# Tuning a minibinder against a DUF3168 protein, swap by swap

The target is a DUF3168 domain-containing protein from Nitratireductor: MASPLLELQGAVFSALSQDAQLTGLIGPGKLHDLTPAELAFPYITFGRVTRHDWGTASEEGAEILFSLHVWSRKRGKAEALEVMERVTAILHDRPLALAEHHLINLRVEQEALSFNADLDAFHGSLRLRAVVEIAAG

The starting design is an 88-residue minibinder: GIEVRFFDDGSALLTIEIGDEILIVIIFDGKRHIYVFDLKTGEFKEIKTIRELEEIRQSYNEEERREFLEFVDESNRIYKRLKELEAQ

Predicted structure:
């Protein structure tokens, strides 16, 4: 039985990495779980993930909350906002395929943009909510 | 608020009123049965699928969704606790 967290993250990674418009905005190879010490802006990192049991008597399910972080330095807020908007277009209400499990719903629930003085960069944050039906096996 | 009642046979009943509905969870014999009673129509039904459960959440406003999440979390906690006690 594959992890629904792992399947969801893999599907999100695939959707983002395969999108030509997003790659045009940030360049190839810019999606990371951990920020390397020397990574050129802009880039996207995967953030905190939490899982809640979302089951019934008949079916097993999970609510998965996760974040994506956009880091950018160009054109003030504009570059970050353009990247955030494209990520939302790829993911929000889109039917991503999982290997064994089934995505019921995926939505961007919260957006925030701020300036991070320590990194001298704009920080866009997307909080996403997914509901996944867990396959019986 | 959330109301919880435990019974001598090891089962539990949880209820909450959210908006115009009462959500009901009955935990019995290793299963958690979820029901909704619609206060305006009098309709009573069991929620059997994840899609149905998500549709209920989507029908709620932001405050109601917070109440719904708290209820789901509490019912999940009690469900897991009761399953652990059965395994002992």
């Amino acid at each position: 039985m594959a992890s629904p967290l792992l399947e969801l993250q893999g599907a999100v990674f695939s959707a983002l990495s395969q999108d030509a418009q997003l790659t045009g905005l940030i360049g190839p190879g810019k999606l990371h779980d951990l920020t390397p010490a020397e990574l050129a802006f802009p880039y996207i990192t995967f953030g905190r993930v939490t899982r809640h049991d979302w089951g019934t008597a008949s079916e097993e399910g999970a609510e998965i909350l996760f974040s994506l972080h956009v880091w950018s330095r160009k054109r003030g807020k504009a570059e970050a906002l353009e990247v955030m908007e494209r990520v939302t277009a790829i993911l929000h209400d889109r039917p991503l395929a999982l290997a064994e499990h089934h995505l019921i719903n995926l939505r961007v629930e919260q957006e925030a943009l701020s300036f991070n003085a320590d990194l001298d960069a704009f920080h866009g944050s997307l909080r996403l909510r997914a509901v996944v039906e867990i396959a019986a096996g | 608020g959330i109301e919880v009642r435990f019974f001598d046979d090891g089962s539990a009943l949880l209820t909450i009123e959210i908006g115009d509905e009462i959500l009901i969870v009955i935990i019995f014999d290793g299963k958690r049965h979820i029901y909704v009673f619609d206060l305006k129509t009098g309709e009573f039904k069991e929620i059997k699928t994840i899609r149905e459960l998500e549709e209920i959440r989507q029908s709620y406003n932001e405050e109601e969704r917070r109440e719904f999440l708290e209820f789901v979390d509490e019912s999940n906690r009690i469900y897991k606790r009761l399953k652990e006690l059965e395994a002992q």

The site is a target loop running from W54 to E60, together with nearby strand residues such as D53, N105 and R129. It offers a large aromatic ring, several charged groups and exposed backbone. The binder meets it with its fourth strand, a loop and two helices.

The effect of each swap is inferred from a prediction of the complex, so structures and outcomes alike are computed, not measured. Every step starts from the best design so far, called the current lead, and is compared with it.

## 1. R32D and K48Y

With R32D and K48Y, the modelled interaction gets weaker. Binder R32, on the fourth strand, forms salt bridges with target D53 and E60. Aspartate keeps the backbone hydrogen bond to target A57 but loses those bridges. In the binder's loop, Y48 keeps a backbone hydrogen bond to target T56 and adds another to S58.

Placing a negative charge beside the target's acids is the likelier cause, though the swaps are not tested separately. The starting design remains the current lead.

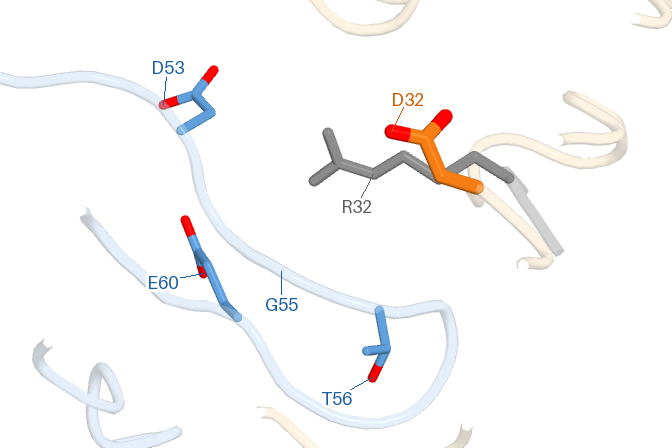
R32D beside target D53, G55, T56 and E60, with the old side chain in gray, the new one in orange and target residues in blue. Only one of the repeated predictions is pictured each time, with dashes for its possible hydrogen bonds; only those that persist from model to model count as bonds in the text.

## 2. H33D and I50F

The pair H33D and I50F comes out far behind in the prediction and is dropped. In the current lead, binder H33 rests against target A57, while binder I50, on the first helix, nestles among target W54, G55, E59, E60 and G61.

The variant cannot be placed reliably on the target, so its contacts are unknown. A phenyl ring may fit poorly where isoleucine sits, and another acid near this acidic loop could also be unwelcome.

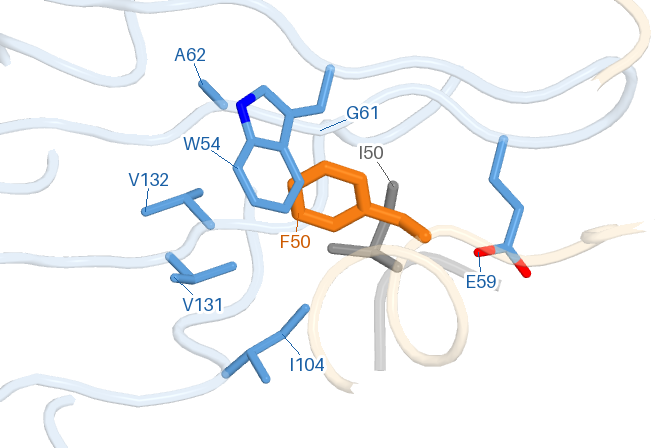
I50F among target W54, E59, G61, I104 and V131.

## 3. K48L and V72L

With K48L and V72L, the modelled interaction gets stronger. Binder L48 retains the backbone hydrogen bond to target T56, and now also bonds to and leans against target S58. On the binder's second helix, L72 lies against target W54, as valine did. Elsewhere, binder R32 loses its salt bridge to target E60 and gains a hydrogen bond to the backbone of target G55.

Leucine's longer reach may cover the tryptophan better, and the loops may fit more closely, but neither swap can take sole credit. Both are carried forward.

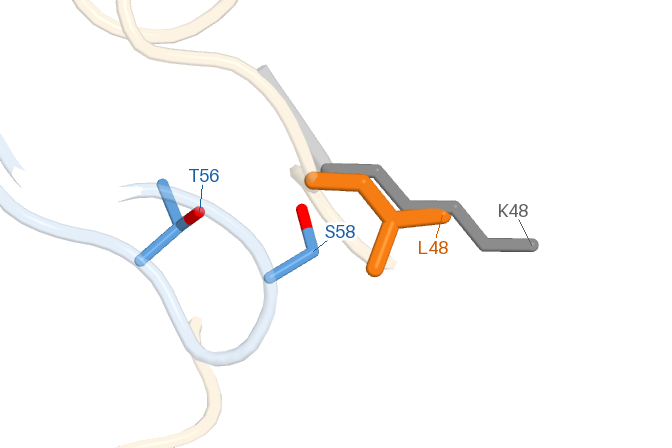
K48L next to target T56 and S58.

## 4. R32K and L48F

Making R32K and L48F leaves the prediction essentially level, and the current lead stays. Like arginine, binder K32 forms a salt bridge with target D53 and hydrogen bonds to the backbone of G55 and A57. Binder F48 reproduces leucine's contacts with target T56 and S58.

Either positive side chain seems to serve at position 32. Position 48 makes its hydrogen bonds through the backbone, which may explain why a different side chain is tolerated.

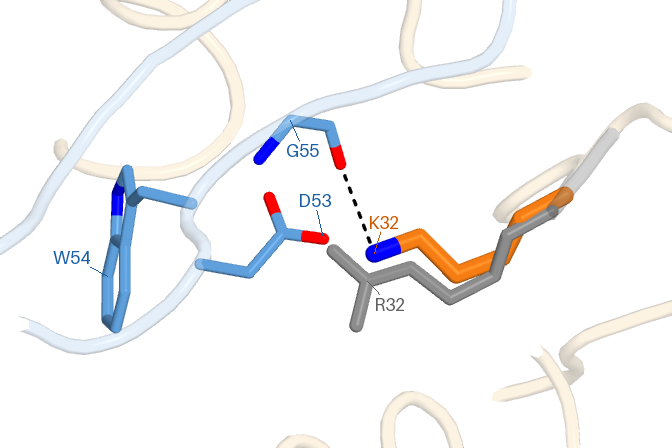
R32K near target D53, W54 and G55.

## 5. I50K and R57K

Together, I50K and R57K are expected to hurt badly, and neither is kept. Both lie on the binder's first helix, where I50 fits against the target loop and E133, and R57 lies along target W54 and R129.

No dependable arrangement emerges for the variant. Lysine at 50 might seem suited to the nearby target glutamates, but enclosing a charge in a snug spot is usually costly. At 57, lysine keeps the charge while giving up arginine's flat guanidinium group.

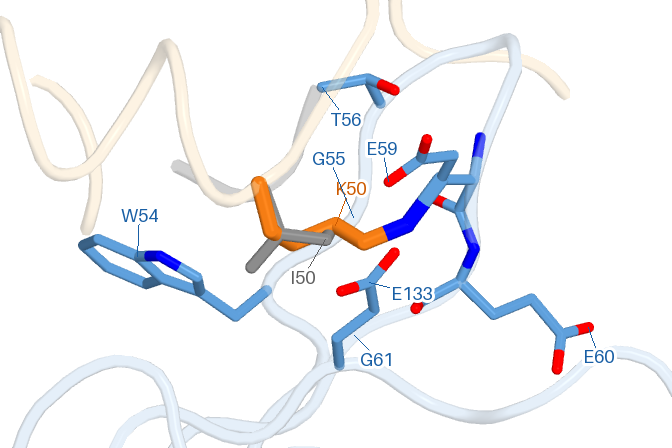
I50K surrounded by target W54, E59, E60, G61 and E133.

## 6. R32K and N76R

The design with R32K and N76R roughly ties with the current lead in the prediction and is not adopted. Binder K32 holds the salt bridge to target D53, this time without the hydrogen bond to G55. On the second helix, binder N76 touches target D53, and arginine adds a hydrogen bond to that residue's backbone.

The gain and loss may cancel, or both may matter little. The added positive charge forms no salt bridge of its own.

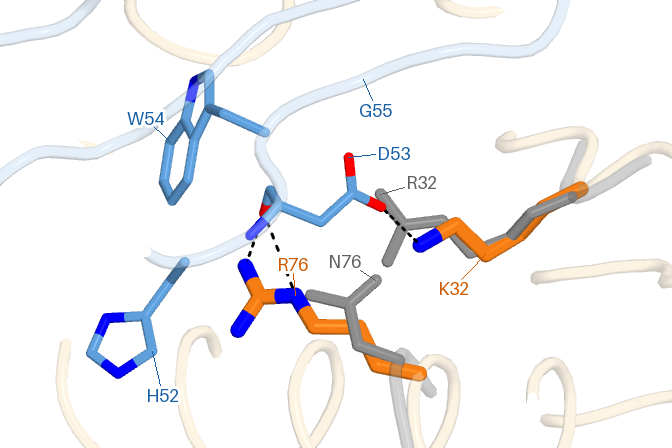
R32K and N76R around target H52, D53, W54 and G55.

## 7. I50Y and R57Y

After I50Y and R57Y, the modelled interaction is much weaker, so the current lead stands. Binder Y50 keeps the backbone hydrogen bond to target E59 and still touches W54 and E60, but loses isoleucine's close fit with G55, E59, G61 and E133. Binder Y57 stays against target R129 while leaving W54.

Binder R51 and E54 also lose contact with target I104 and V131, respectively. This suggests that the bulky rings keep the first helix from seating properly.

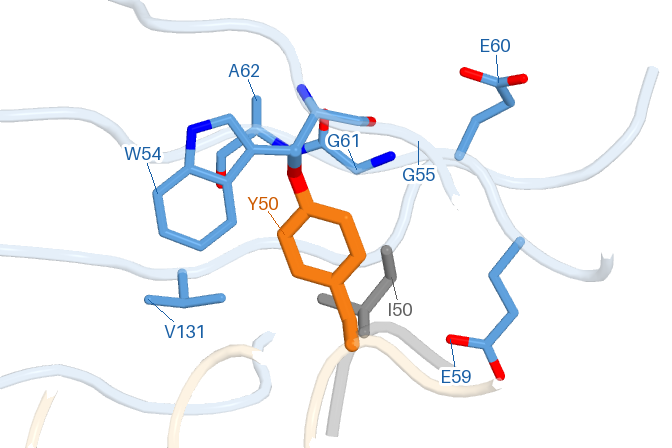
I50Y with target W54, G55, E59, E60 and G61.

## 8. E46M and L72Y

Combining E46M with L72Y puts the design behind in the prediction, and both are set aside. Binder E46, on the fifth strand, only grazes target A57, and methionine finds no lasting partner. Binder Y72 still meets target W54, and also reaches D53 and hydrogen bonds to the backbone of G55.

Meanwhile, binder R32 loses its own bond to target G55, and binder L48 no longer leans on target S58. Tyrosine may be winning new contacts at the expense of existing ones.

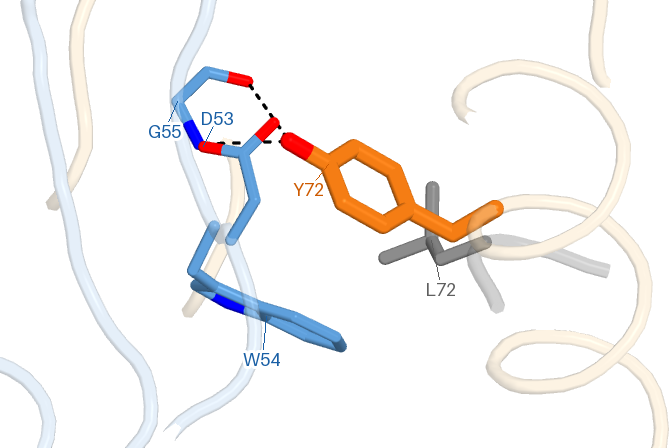
L72Y beside target D53, W54 and G55.

## 9. E46F and I50Y

The prediction ranks E46F with I50Y far below the current lead, which is retained. Binder E46 sits at the fringe of the interface and I50 well inside it. The variant's position on the target is too uncertain to read contacts from.

Tyrosine at 50 has now fared poorly with different partner swaps, which points toward a shape mismatch there without clearing E46F.

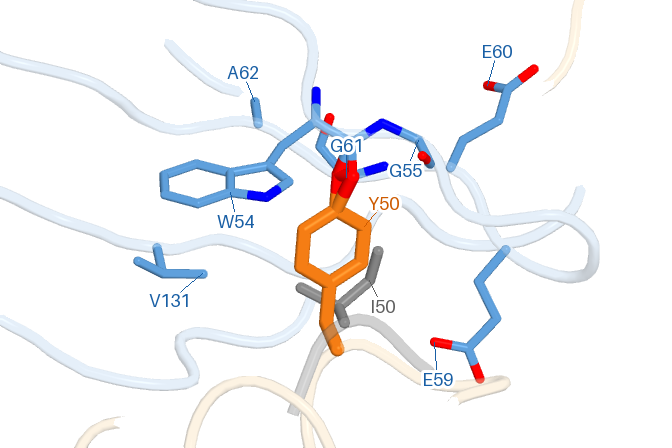
I50Y amid target W54, E59, E60, G61 and V131.

## 10. Q58R and N76H

The pair Q58R and N76H comes out ahead in the prediction. Binder H76 keeps asparagine's contact with target D53 and adds a hydrogen bond to it, a natural pairing of an imidazole donor with a carboxylate. Binder L69 and D73 now reach target H52, and binder E54 gains a hydrogen bond to target W54. Some loop contacts lapse, including the backbone bond between binder R32 and target A57.

On the first helix, binder Q58 only brushes target N105, and R58 has no persistent contact. Histidine therefore offers the more visible explanation, although arginine could act through overall charge or helix stability. Both swaps join the current lead.

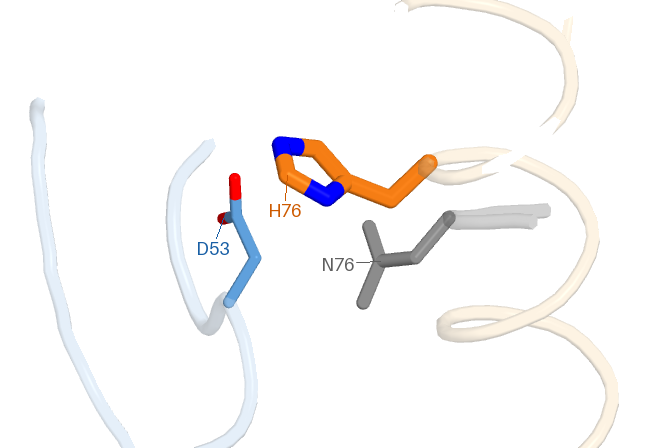
N76H next to target D53.

## 11. I47F and R57Y

Introducing I47F and R57Y weakens the modelled interaction sharply, and neither is retained. Binder loop position 47 skims target T56 with either side chain. Binder Y57 touches target W54 and R129, as arginine does, but binder E54 loses its hold on target W54 and binder L69 leaves target H52.

Tyrosine removes a close approach of positive charges, which might look attractive. The result suggests that arginine's fit around the tryptophan outweighs any repulsion.

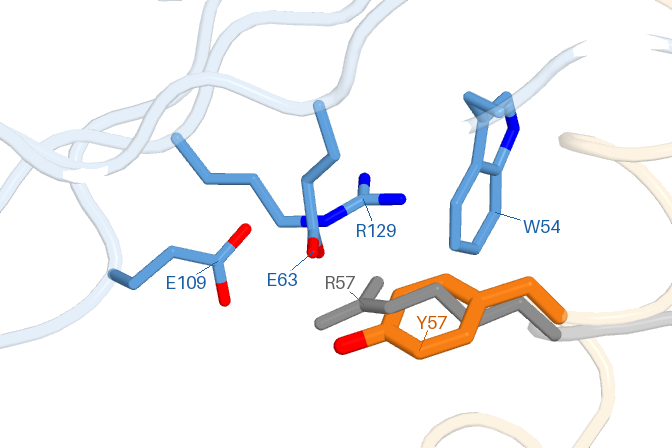
R57Y among target W54, E63, E109 and R129.

## 12. E46Q and E54Q

The swaps E46Q and E54Q are expected to hurt a great deal, so the current lead is unchanged. Binder position 46 stays marginal beside target A57. Binder E54, on the first helix, forms a salt bridge with target R129, hydrogen bonds to target W54 and N105, and touches V131.

Glutamine still bonds to target N105 and R129, but the salt bridge and the contacts with W54 disappear. Since its shape is so similar, the missing negative charge is the most plausible cause.

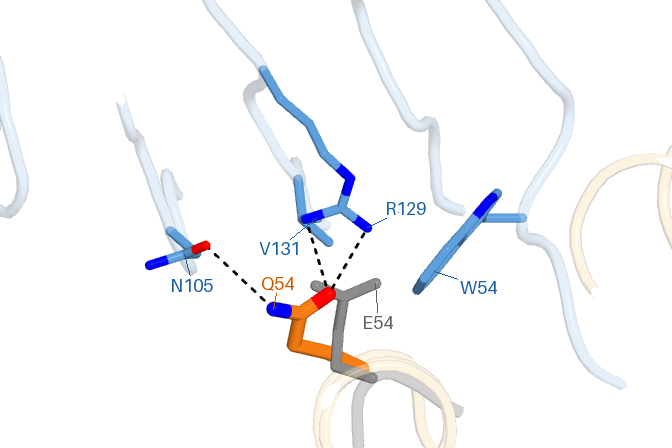
E54Q with target W54, N105, R129 and V131.

## 13. L48Y and R57E

A design carrying L48Y and R57E falls far behind in the prediction and is discarded. Binder Y48 preserves the backbone bonds to target T56 and S58. Binder E57 does not pair with target R129, as its charge might suggest. It leaves both R129 and W54 for a hydrogen bond with target N105 and a salt bridge with target R107.

Binder L69 and D73 also lose interactions with target H52. The new salt bridge apparently cannot repay what is lost around the tryptophan and along the second helix.

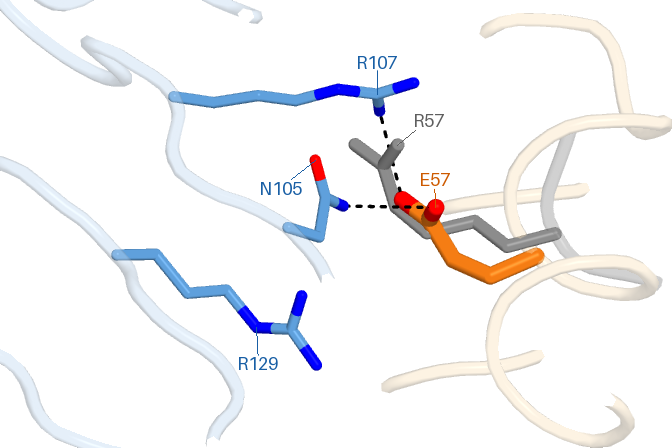
R57E near target N105, R107 and R129, with the old binder laid onto the new pose.

## 14. L48I and R57N

With L48I and R57N, the modelled interaction weakens, and the current lead holds. Binder I48 keeps the backbone bond to target T56 but not to S58. Binder N57 still touches target W54 but no longer reaches R129, and binder E54 again loses its contacts with target W54.

Asparagine may be too short to do arginine's job, although the change in the binder's loop could share the blame.

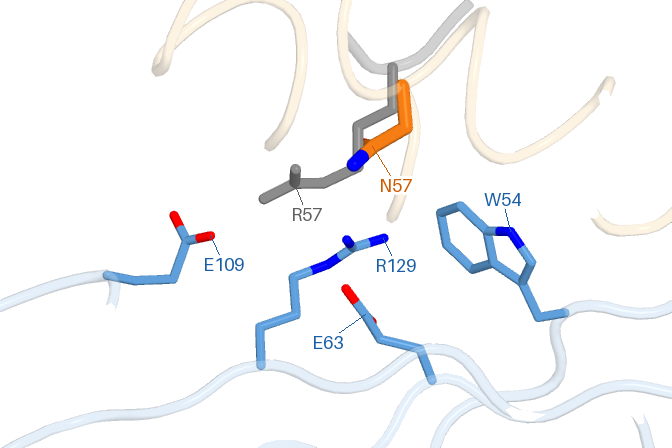
R57N beside target W54, E63, E109 and R129.

## 15. I50H and R57E

Pairing I50H with R57E is predicted to hurt severely, and both are rejected. In the current lead, binder I50 sits against target E59, G61 and E133, while binder R57 lies against target W54 and R129.

The variant yields no trustworthy geometry, so contacts cannot explain the result. A polar ring at 50 and a reversed charge at 57 could each unsettle the first helix.

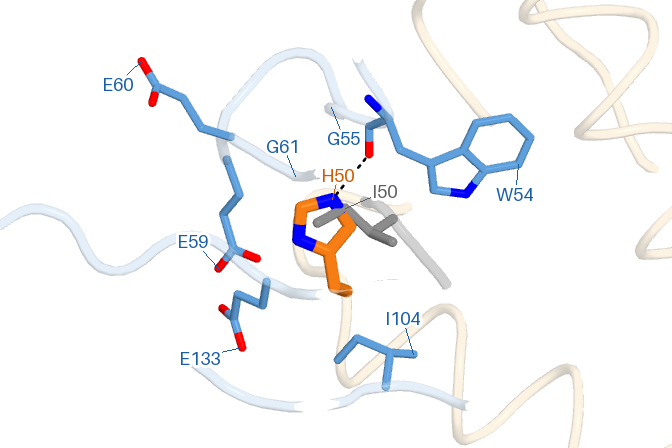
I50H among target W54, E59, E60, G61 and E133.

## 16. I50N and E54I

The combination of I50N and E54I trails far behind in the prediction and is not carried forward. Here too, the binder's placement is uncertain. Asparagine puts a polar amide where binder I50 supplies nonpolar bulk. Isoleucine at binder position 54 cannot make glutamate's side-chain bonds to target W54, N105 and R129. Either mismatch could account for the loss.

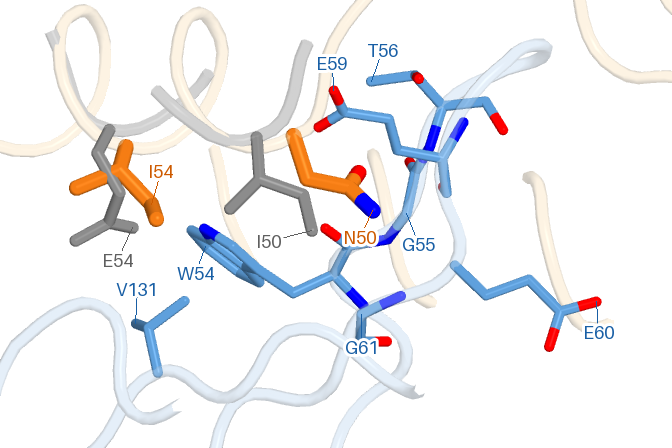
I50N and E54I near target W54, E59, G61 and V131, with the variant laid onto the earlier design's pose.

## The resulting design

The overall best is the design from step 10, which carries K48L, Q58R, V72L and N76H. It comes out far ahead of the start in the prediction, and its interface is modelled with confidence.

Its sequence is: GIEVRFFDDGSALLTIEIGDEILIVIIFDGKRHIYVFDLKTGEFKEILTIRELEEIRRSYNEEERREFLEFLDESHRIYKRLKELEAQ

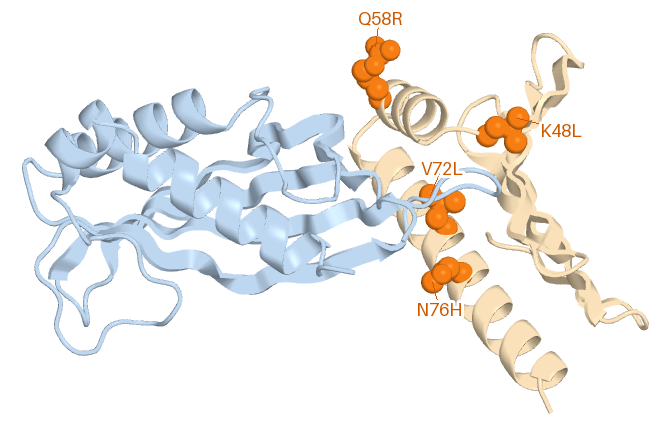
The whole final complex, with the target in pale blue, the binder in pale orange and the side chains that differ from the start as orange spheres.

## What this target wants from a binder

The predictions favor a binder that surrounds target W54, here with L53, E54, R57, F68 and L72. Because the swaps come in pairs, preferences at single positions are inferences.

On the binder's first helix, they favor a branched, nonpolar isoleucine at 50, a negatively charged glutamate at 54 to pair with target R129, and arginine at 57 despite the like charge next to it. On the second helix, the favored design has leucine at 72 against target W54 and histidine at 76 bonding to target D53. Binder position 32 appears to want a positive charge for target D53, from either arginine or lysine. Position 48 works largely through backbone bonds to target T56 and S58, and accepts leucine or phenylalanine.

The predictions argue against aromatic, polar or charged replacements for binder I50, neutralizing E54, replacing R57, an acid at 32 and tyrosine at 72. An added hydrogen bond or salt bridge is not expected to help if it comes at the cost of the fit around the target's tryptophan.